The binder covered a mostly helical surface of a DUF2508 domain-containing protein from Bacillus, where acidic side chains lay beside hydrophobic ones, and reached across to the target's N-terminus. All effects described here came from evaluating the interface in computer-predicted structures, and neither structures nor outcomes were measured.

Target sequence: MKKNLATLLEERKRSQSQLDKNEVILIKDAIEEFSHREEFEPAFYLQRFLSYHELSSRWGWLLVEKFLAYVRREEKKLSAFR

Starting binder, a 124-residue nanobody (VHH): EVQLVESGGGVVQPGGSLRLSCAASGFTFSIVSMYWYRQAAGIERELIASISSRGRINYVDSVKGRFTISRDNSENTMYLQMNSLRAEDTGLYYCAALIVRYGRRPGLSIFLYWGQGTLVTVSS

The predicted pose of the binder on its target:
């Protein structure tokens, strides 16, 4: 993929556009991979995002924002200790 | 190092069959979702089949019933069985893996990693 998943979600939130079928598949697969790693916080945000997105609810974009904040927190941790 | 190596491409007549393989290394294969993409000349790379870490499978409509994706976690290998091939199936076939990586920019990322591709030509 030319962009990572966080970048994709940020772009979709900015444009308020629907994810296509292939993008939904990637999100579902990412949820599964986070769950395998017992990283339940990002998995929860993405699961709730998909639920709201299916219903065309604006609440879905709030969940994207929470997911992106999680990613930024993880980036800050790695930079601070490495 | 993540490595994905496709094999099994070749020239085949319409109606024929091919089996593609993707040998994977550098990550824990059993917990990673895997994909086949194809790219025909002048067209963007398109997802054609996926198999998640827990075995959830998806196909695009144009290959349903003709292509079968599978994985063998003990061999770190994914397969694509292609039957009833058509001229429009001609293209470069890539395997891909969805991998969570920890790094500095960004600190946590989820990337699709790509192989180099194997060429499938369907012609009479």
């Amino acid at each position: 993929m030319k962009k990572n998943l966080a970048t994709l979600l940020e772009e979709r939130k900015r444009s308020q556009s629907q994810l296509d079928k292939n993008e939904v598949i990637l999100i579902k697969d990412a949820i599964e991979e986070f769950s395998h790693r017992e990283e339940f916080e990002p998995a929860f945000y993405l699961q709730r995002f998909l639920s709201y997105h299916e219903l065309s609810s604006r609440w879905g974009w709030l969940l994207v924002e929470k997911f992106l904040a999680y990613v930024r927190r993880e980036e800050k941790k790695l930079s601070a200790f490495r | 190092e993540v490595q994905l190596v496709e094999s099994g491409g070749g020239v085949v007549q319409p109606g024929g069959s091919l089996r593609l393989s993707c040998a994977a290394s550098g990550f824990t294969f059993s917990i990673v979702s895997m994909y086949w993409y194809r790219q025909a000349a002048g067209i963007e790379r398109e997802l054609i089949a996926s198999i998640s870490s827990r075995g959830r499978i998806n196909y695009v409509d144009s290959v349903k019933g003709r292509f079968t994706i599978s994985r063998d976690n003990s061999e770190n290998t994914m397969y694509l069985q292609m039957n009833s091939l058509r001229a429009e199936d001609t293209g470069l076939y890539y395997c891909a893996a969805l991998i969570v990586r920890y790094g500095r920019r960004p600190g946590l990322s989820i990337f699709l990693y790509w192989g180099q591709g194997t060429l499938v030509t369907v012609s009479s």

Residues are numbered sequentially along each chain, not by an antibody scheme. At the start, the binder's CDR1 and CDR2 faced target Asp29, Glu32 and His36, while CDR3 spread over target Leu5, Leu26, Ala30 and Phe34.

## Round 1: R104A

In CDR3, binder Arg104 hydrogen-bonded to the backbone of target Leu78. The R104A variant was predicted to bind less avidly than the starting design, which remained the running best. It could not be placed reliably on the target, so whether losing that hydrogen bond mattered was unclear.

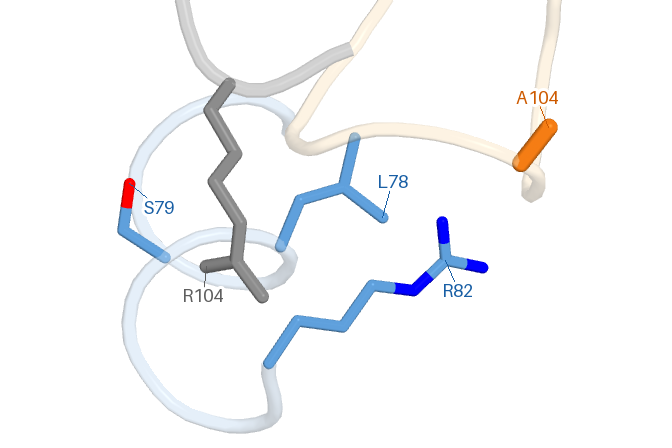
R104A laid onto the earlier design's pose, with the old side chain in gray, the new one in orange and target Leu78, Ser79 and Arg82 in blue. Each close-up shows one of several predicted models, with close polar atoms joined by dashes; the description keeps to bonds found in a majority of the models.

## Round 2: R54S and P106V

Binder Arg54 in CDR2 lay against target Glu32 and made a backbone hydrogen bond to it, while Pro106 in CDR3 grazed target Asn4 and Glu75. In the modelled complex, the pair was an affinity-enhancing change, and both replacements were carried forward.

Ser54 hydrogen-bonded to target Glu32, and Val106 only brushed target Leu78. Binder Val100 gained contacts with target Glu33 as binder Ser33 and Leu98 lost theirs. A small hydroxyl may have suited the carboxylate, although neither replacement was tested alone.

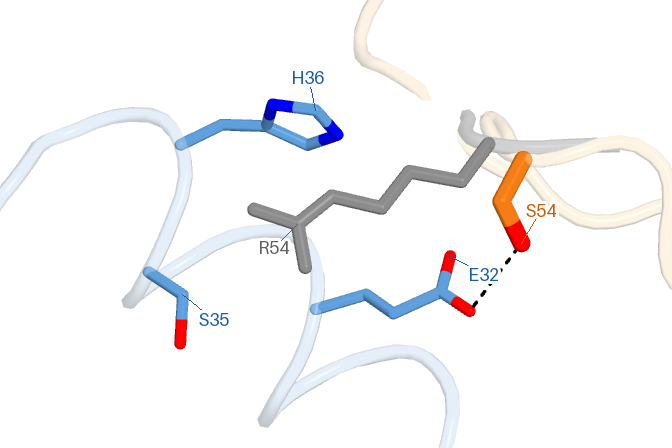
R54S with target Glu32, Ser35 and His36.

## Round 3: R56K and S109H

Binder Arg56 in CDR2 formed salt bridges with target Asp29 and Glu32, and Ser109 in CDR3 hydrogen-bonded to target Asn4. Incorporating R56K and S109H was predicted to reduce affinity sharply, and neither was kept. No dependable binding arrangement emerged. Lysine retains the charge but may have bridged the acids less well than arginine, or histidine may have been too bulky.

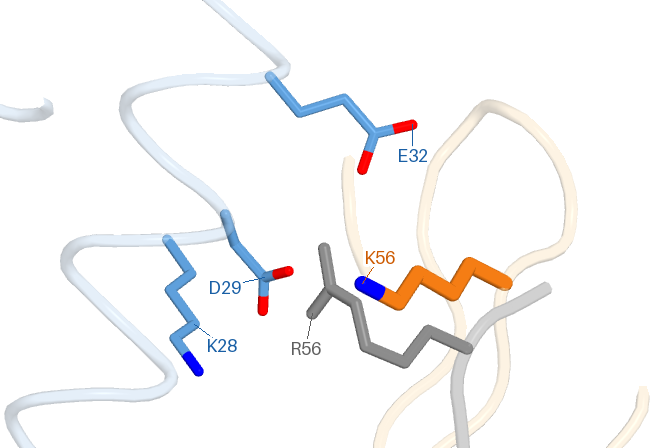
R56K with target Lys28, Asp29 and Glu32.

## Round 4: F111I

Binder Phe111 in CDR3 rested against target Lys2 and Asn4. The F111I variant was expected to bind about as well as the running best and was not adopted. Ile111 touched the same residues, with small shifts in nearby contacts, suggesting that this position did not require an aromatic ring.

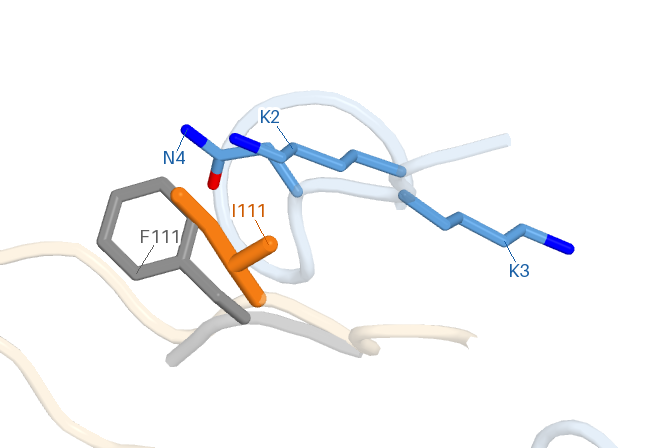
F111I with target Lys2, Lys3 and Asn4.

## Round 5: I31K and L98N

Binder Ile31 in CDR1 leaned on target His36 and Arg37, and Leu98 in CDR3 on target Asp29 and Ala30. Together, the replacements were computed to be a strongly affinity-reducing change and were dropped. The variant's position on the target was uncertain. Lysine may have been repelled by target Arg37, while polar asparagine may have filled the leucine's place poorly.

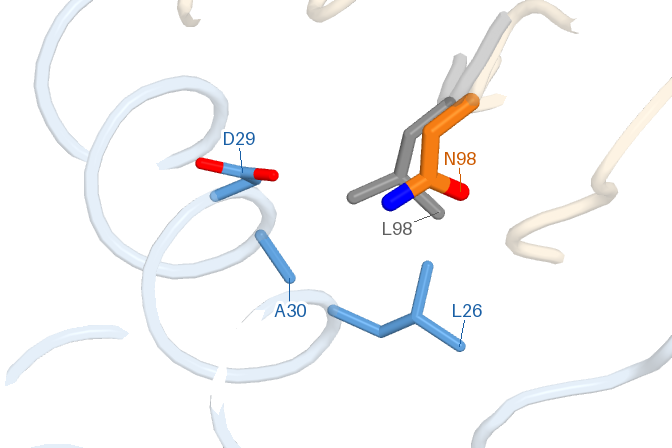
L98N with target Leu26, Asp29 and Ala30.

## Round 6: L98W and V100Y

Binder Leu98 contacted target Asp29 and Ala30. Nearby in CDR3, Val100 lay against target Glu33, Phe34 and Arg37, with backbone hydrogen bonds to the glutamate and arginine. Incorporating both replacements was predicted to reduce affinity greatly, so the running best stood. The model gave no trustworthy contacts. Tryptophan may have crowded the helix, or the tyrosine hydroxyl may have lacked a partner.

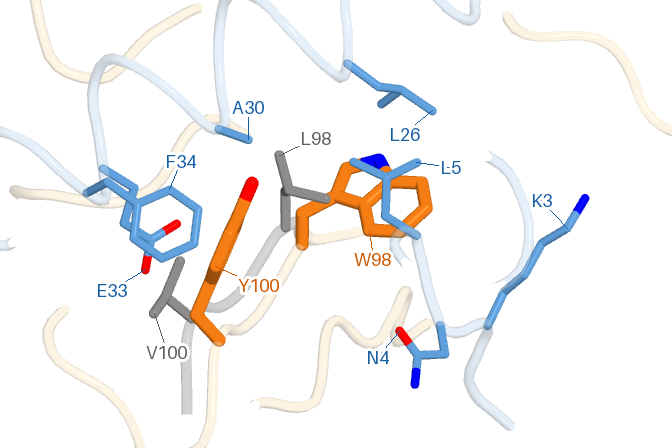
L98W and V100Y laid onto the earlier design's pose, near target Leu5, Leu26, Ala30, Glu33 and Phe34.

## Round 7: L98K and G107Y

Binder Leu98 sat against target Asp29 and Ala30, whereas Gly107, also in CDR3, only skimmed target Glu74 and Leu78. The double variant was predicted to bind far less avidly than the running best and was set aside. It had no well-defined placement. Burying a lysine's charge or losing glycine's flexibility could each have contributed.

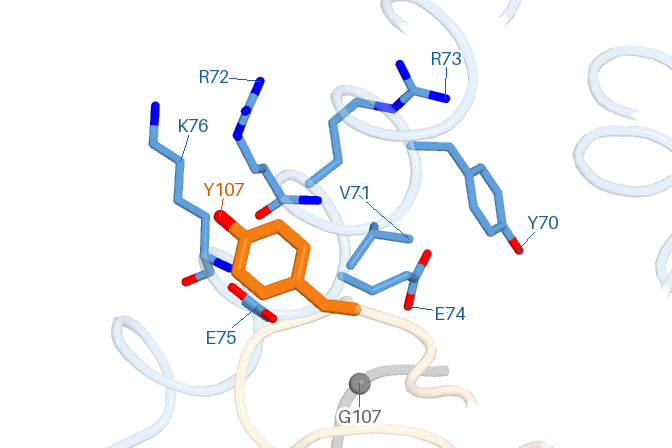
G107Y laid onto the earlier design's pose, beside target Tyr70 through Lys76.

## Round 8: I31Y and L112Y

Binder Ile31 touched target His36 and Arg37. Leu112 in CDR3 lay on target Leu26 and shared a backbone-to-backbone hydrogen bond with target Lys3. For the modelled complex, the two tyrosines were a strongly affinity-reducing change and were not retained. Either ring may have been too large for its site, but there was no reliable structure to check.

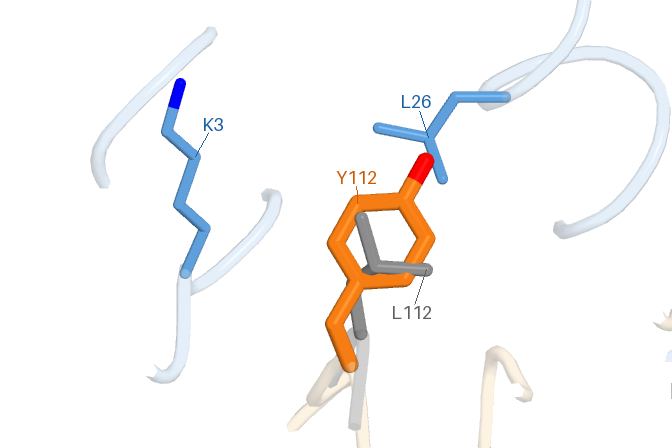
L112Y with target Lys3 and Leu26.

## Round 9: L98V and L108I

In CDR3, binder Leu98 met target Asp29 and Ala30, and binder Leu108 met target Phe34 and Tyr70. Incorporating L98V and L108I was expected to reduce affinity substantially, and both leucines stayed. The variant could not be positioned with confidence. Both new residues are hydrophobic but branch nearer the backbone, so shape or reach probably mattered at one or both sites.

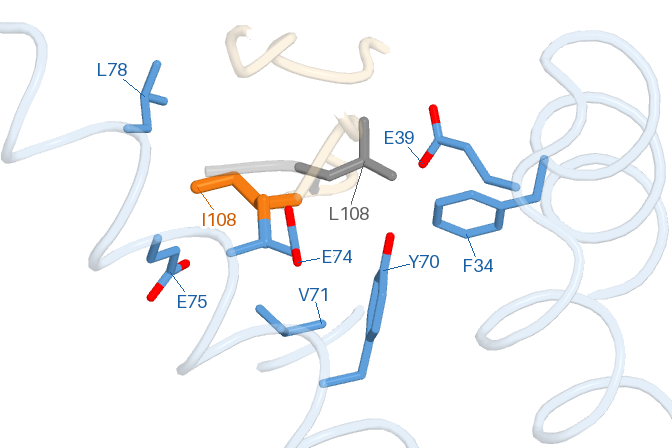
L108I with target residues including Phe34, Tyr70, Val71 and Glu74.

## Round 10: Y102W and S109N

Binder Tyr102 in CDR3 made only glancing contact with target Arg37, and binder Ser109 hydrogen-bonded to target Asn4. The variant was predicted to bind much less avidly than the running best and was discarded. Its contacts could not be established. As in round 3, a larger residue had taken the place of Ser109, hinting at limited room, although the tryptophan could equally have been responsible.

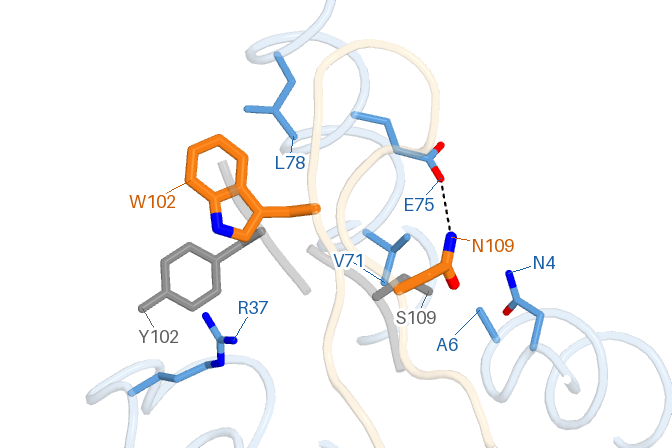
Y102W and S109N with target residues including Asn4, Arg37 and Leu78.

## Round 11: S33A and R104A

Binder Ser33 in CDR1 rested on target Asp29, and binder Arg104 by now scarcely reached target Leu78. The pair was computed to be an affinity-enhancing change, and the variant became the running best.

Ala33 kept the contact with target Asp29, Ala104 settled against target Arg82, and binder Tyr102 met target Leu78. R104A alone had fared worse in round 1, so either S33A supplied the gain or the round 2 replacements had changed what suited position 104.

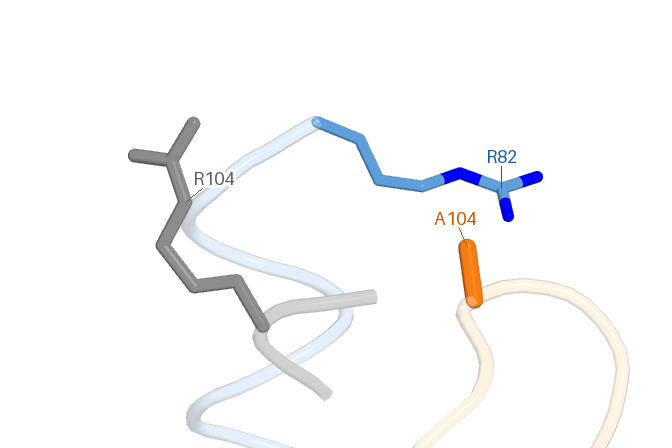
R104A beside target Arg82, with the old binder laid onto the new pose.

## Round 12: V100F

Binder Val100 contacted target Glu33, Phe34 and Arg37, with a backbone hydrogen bond to the glutamate. Incorporating V100F was predicted to boost affinity greatly, and it was carried forward.

Phe100 lost that hydrogen bond but kept the packing and extended it to target Ala30, so the ring probably filled space that valine had left open. Binder Tyr102 moved from target Leu78 to target Arg37. Binder Leu108 traded contacts with target Tyr70 and Glu74 for a backbone hydrogen bond with target Val71, and binder Arg56 gained a hydrogen bond to the backbone of target Lys28.

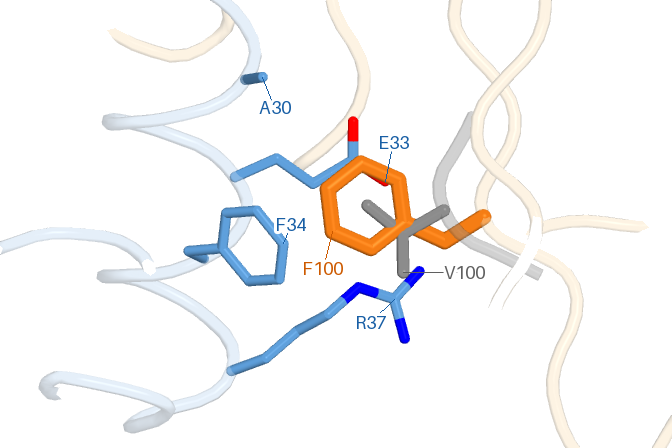
V100F with target Ala30, Glu33, Phe34 and Arg37.

## Round 13: Y102D and R105E

Binder Tyr102 now lay against target Arg37 and Glu39 and hydrogen-bonded to the latter, while Arg105 in CDR3 had no lasting contact with the target. The variant was expected to bind far less avidly than the running best and was not kept. Neither new acid engaged the target consistently. Losing the tyrosine's contacts was a plausible cause, perhaps compounded by adding negative charge near an acidic surface.

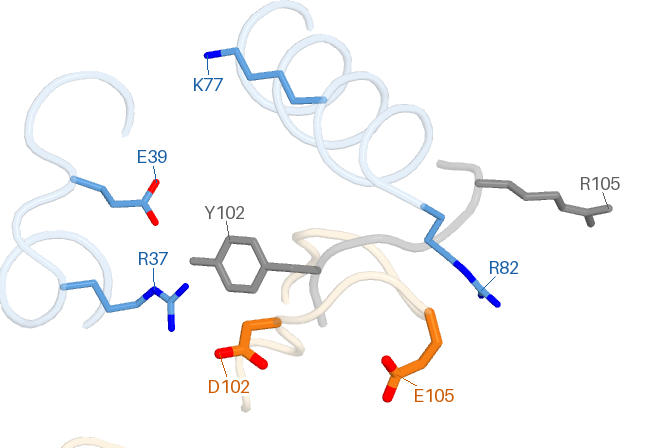
Y102D and R105E with target Arg37, Glu39, Lys77 and Arg82.

## Round 14: Y102G and R105G

Glycines replaced binder Tyr102, which engaged target Arg37 and Glu39, and binder Arg105, which had no steady partner. In the modelled complex this was a strongly affinity-reducing change, leaving the running best in place. Gly102 made no stable contact, while Gly105 gained a backbone hydrogen bond to target Glu74. That bond apparently could not offset the missing ring or a more flexible loop.

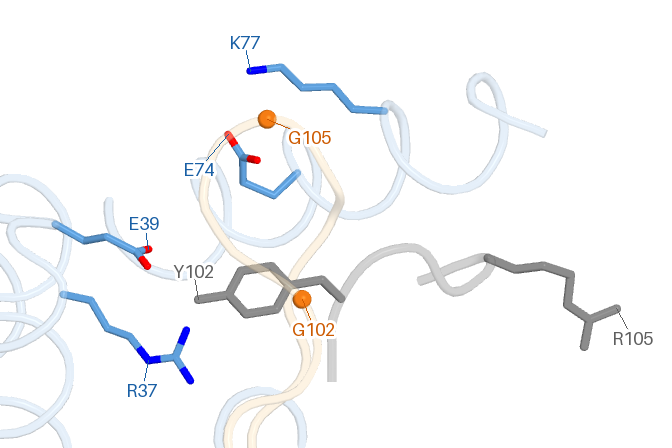
Y102G and R105G with target Arg37, Glu39, Glu74 and Lys77.

## Round 15: F111P

Binder Phe111 lay against target Asn4. Incorporating F111P was predicted to reduce affinity steeply, so phenylalanine stayed. Pro111 merely brushed target Lys3, and binder Tyr35, Tyr102 and Leu108 lost their packing against target Leu26, Glu39 and Phe34, respectively. Since isoleucine had been tolerated here, proline's short reach and constrained backbone probably disturbed how CDR3 lay on the target.

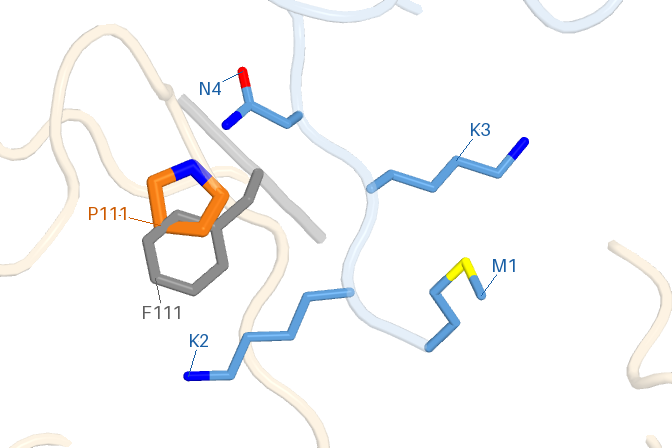
F111P with target Met1, Lys2, Lys3 and Asn4.

## Round 16: Y102G

Binder Tyr102, with its packing against target Arg37 and Glu39 and its hydrogen bond to the latter, was replaced on its own. The Y102G variant was predicted to bind far less avidly than the running best and was dropped.

Gly102 held no steady contact, and the backbone bond between binder Leu108 and target Val71 disappeared, as in rounds 13 and 14. Removing the tyrosine was thus enough for a large loss, perhaps because it both gripped the target and steadied the loop.

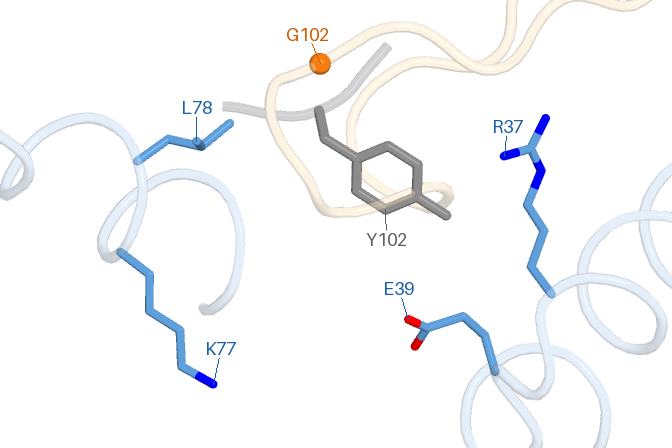
Y102G with target Arg37, Glu39, Lys77 and Leu78.

## The best design and what the target favored

The best design came from round 12 and carried S33A, R54S, V100F, R104A and P106V. It was predicted to bind far better than the starting design, and its interface was modelled with confidence.

Final sequence: EVQLVESGGGVVQPGGSLRLSCAASGFTFSIVAMYWYRQAAGIERELIASISSSGRINYVDSVKGRFTISRDNSENTMYLQMNSLRAEDTGLYYCAALIFRYGARVGLSIFLYWGQGTLVTVSS

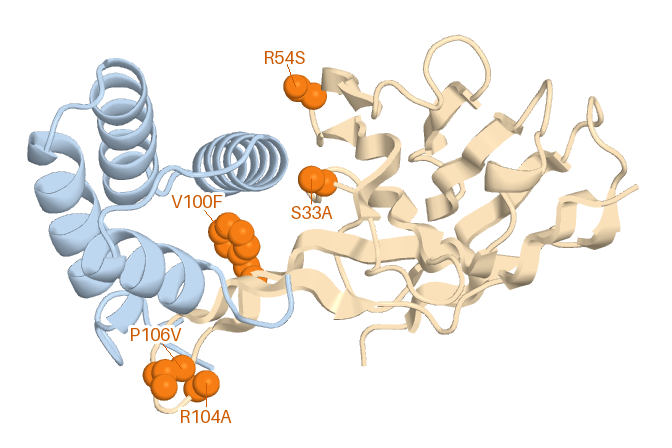
The whole final complex, with the target in pale blue, the binder in pale orange and the side chains that differ from the start as orange spheres.

The predictions most clearly favored two aromatic residues in the binder's CDR3: phenylalanine at 100, covering target Ala30, Glu33, Phe34 and Arg37, and tyrosine at 102, reaching target Arg37 and Glu39. Around them, binder Leu98, Leu108, Ile110 and Leu112 supplied aliphatic packing against target Leu5, Leu26, Ala30, Phe34 and Val71. Target Asp29 and Glu32 were met by hydroxyls from binder Tyr35 and Ser52 to Ser54, and by salt bridges from binder Arg56, although several of these positions were never varied.

The predictions accepted phenylalanine or isoleucine at binder position 111, but argued against proline there and against removing the ring at 102. Less certainly, since the evidence came from paired replacements, they favored small residues at binder positions 33 and 54 and disfavored disturbing binder Ile31, Arg56, Leu98, Gly107, Leu108, Ser109 or Leu112.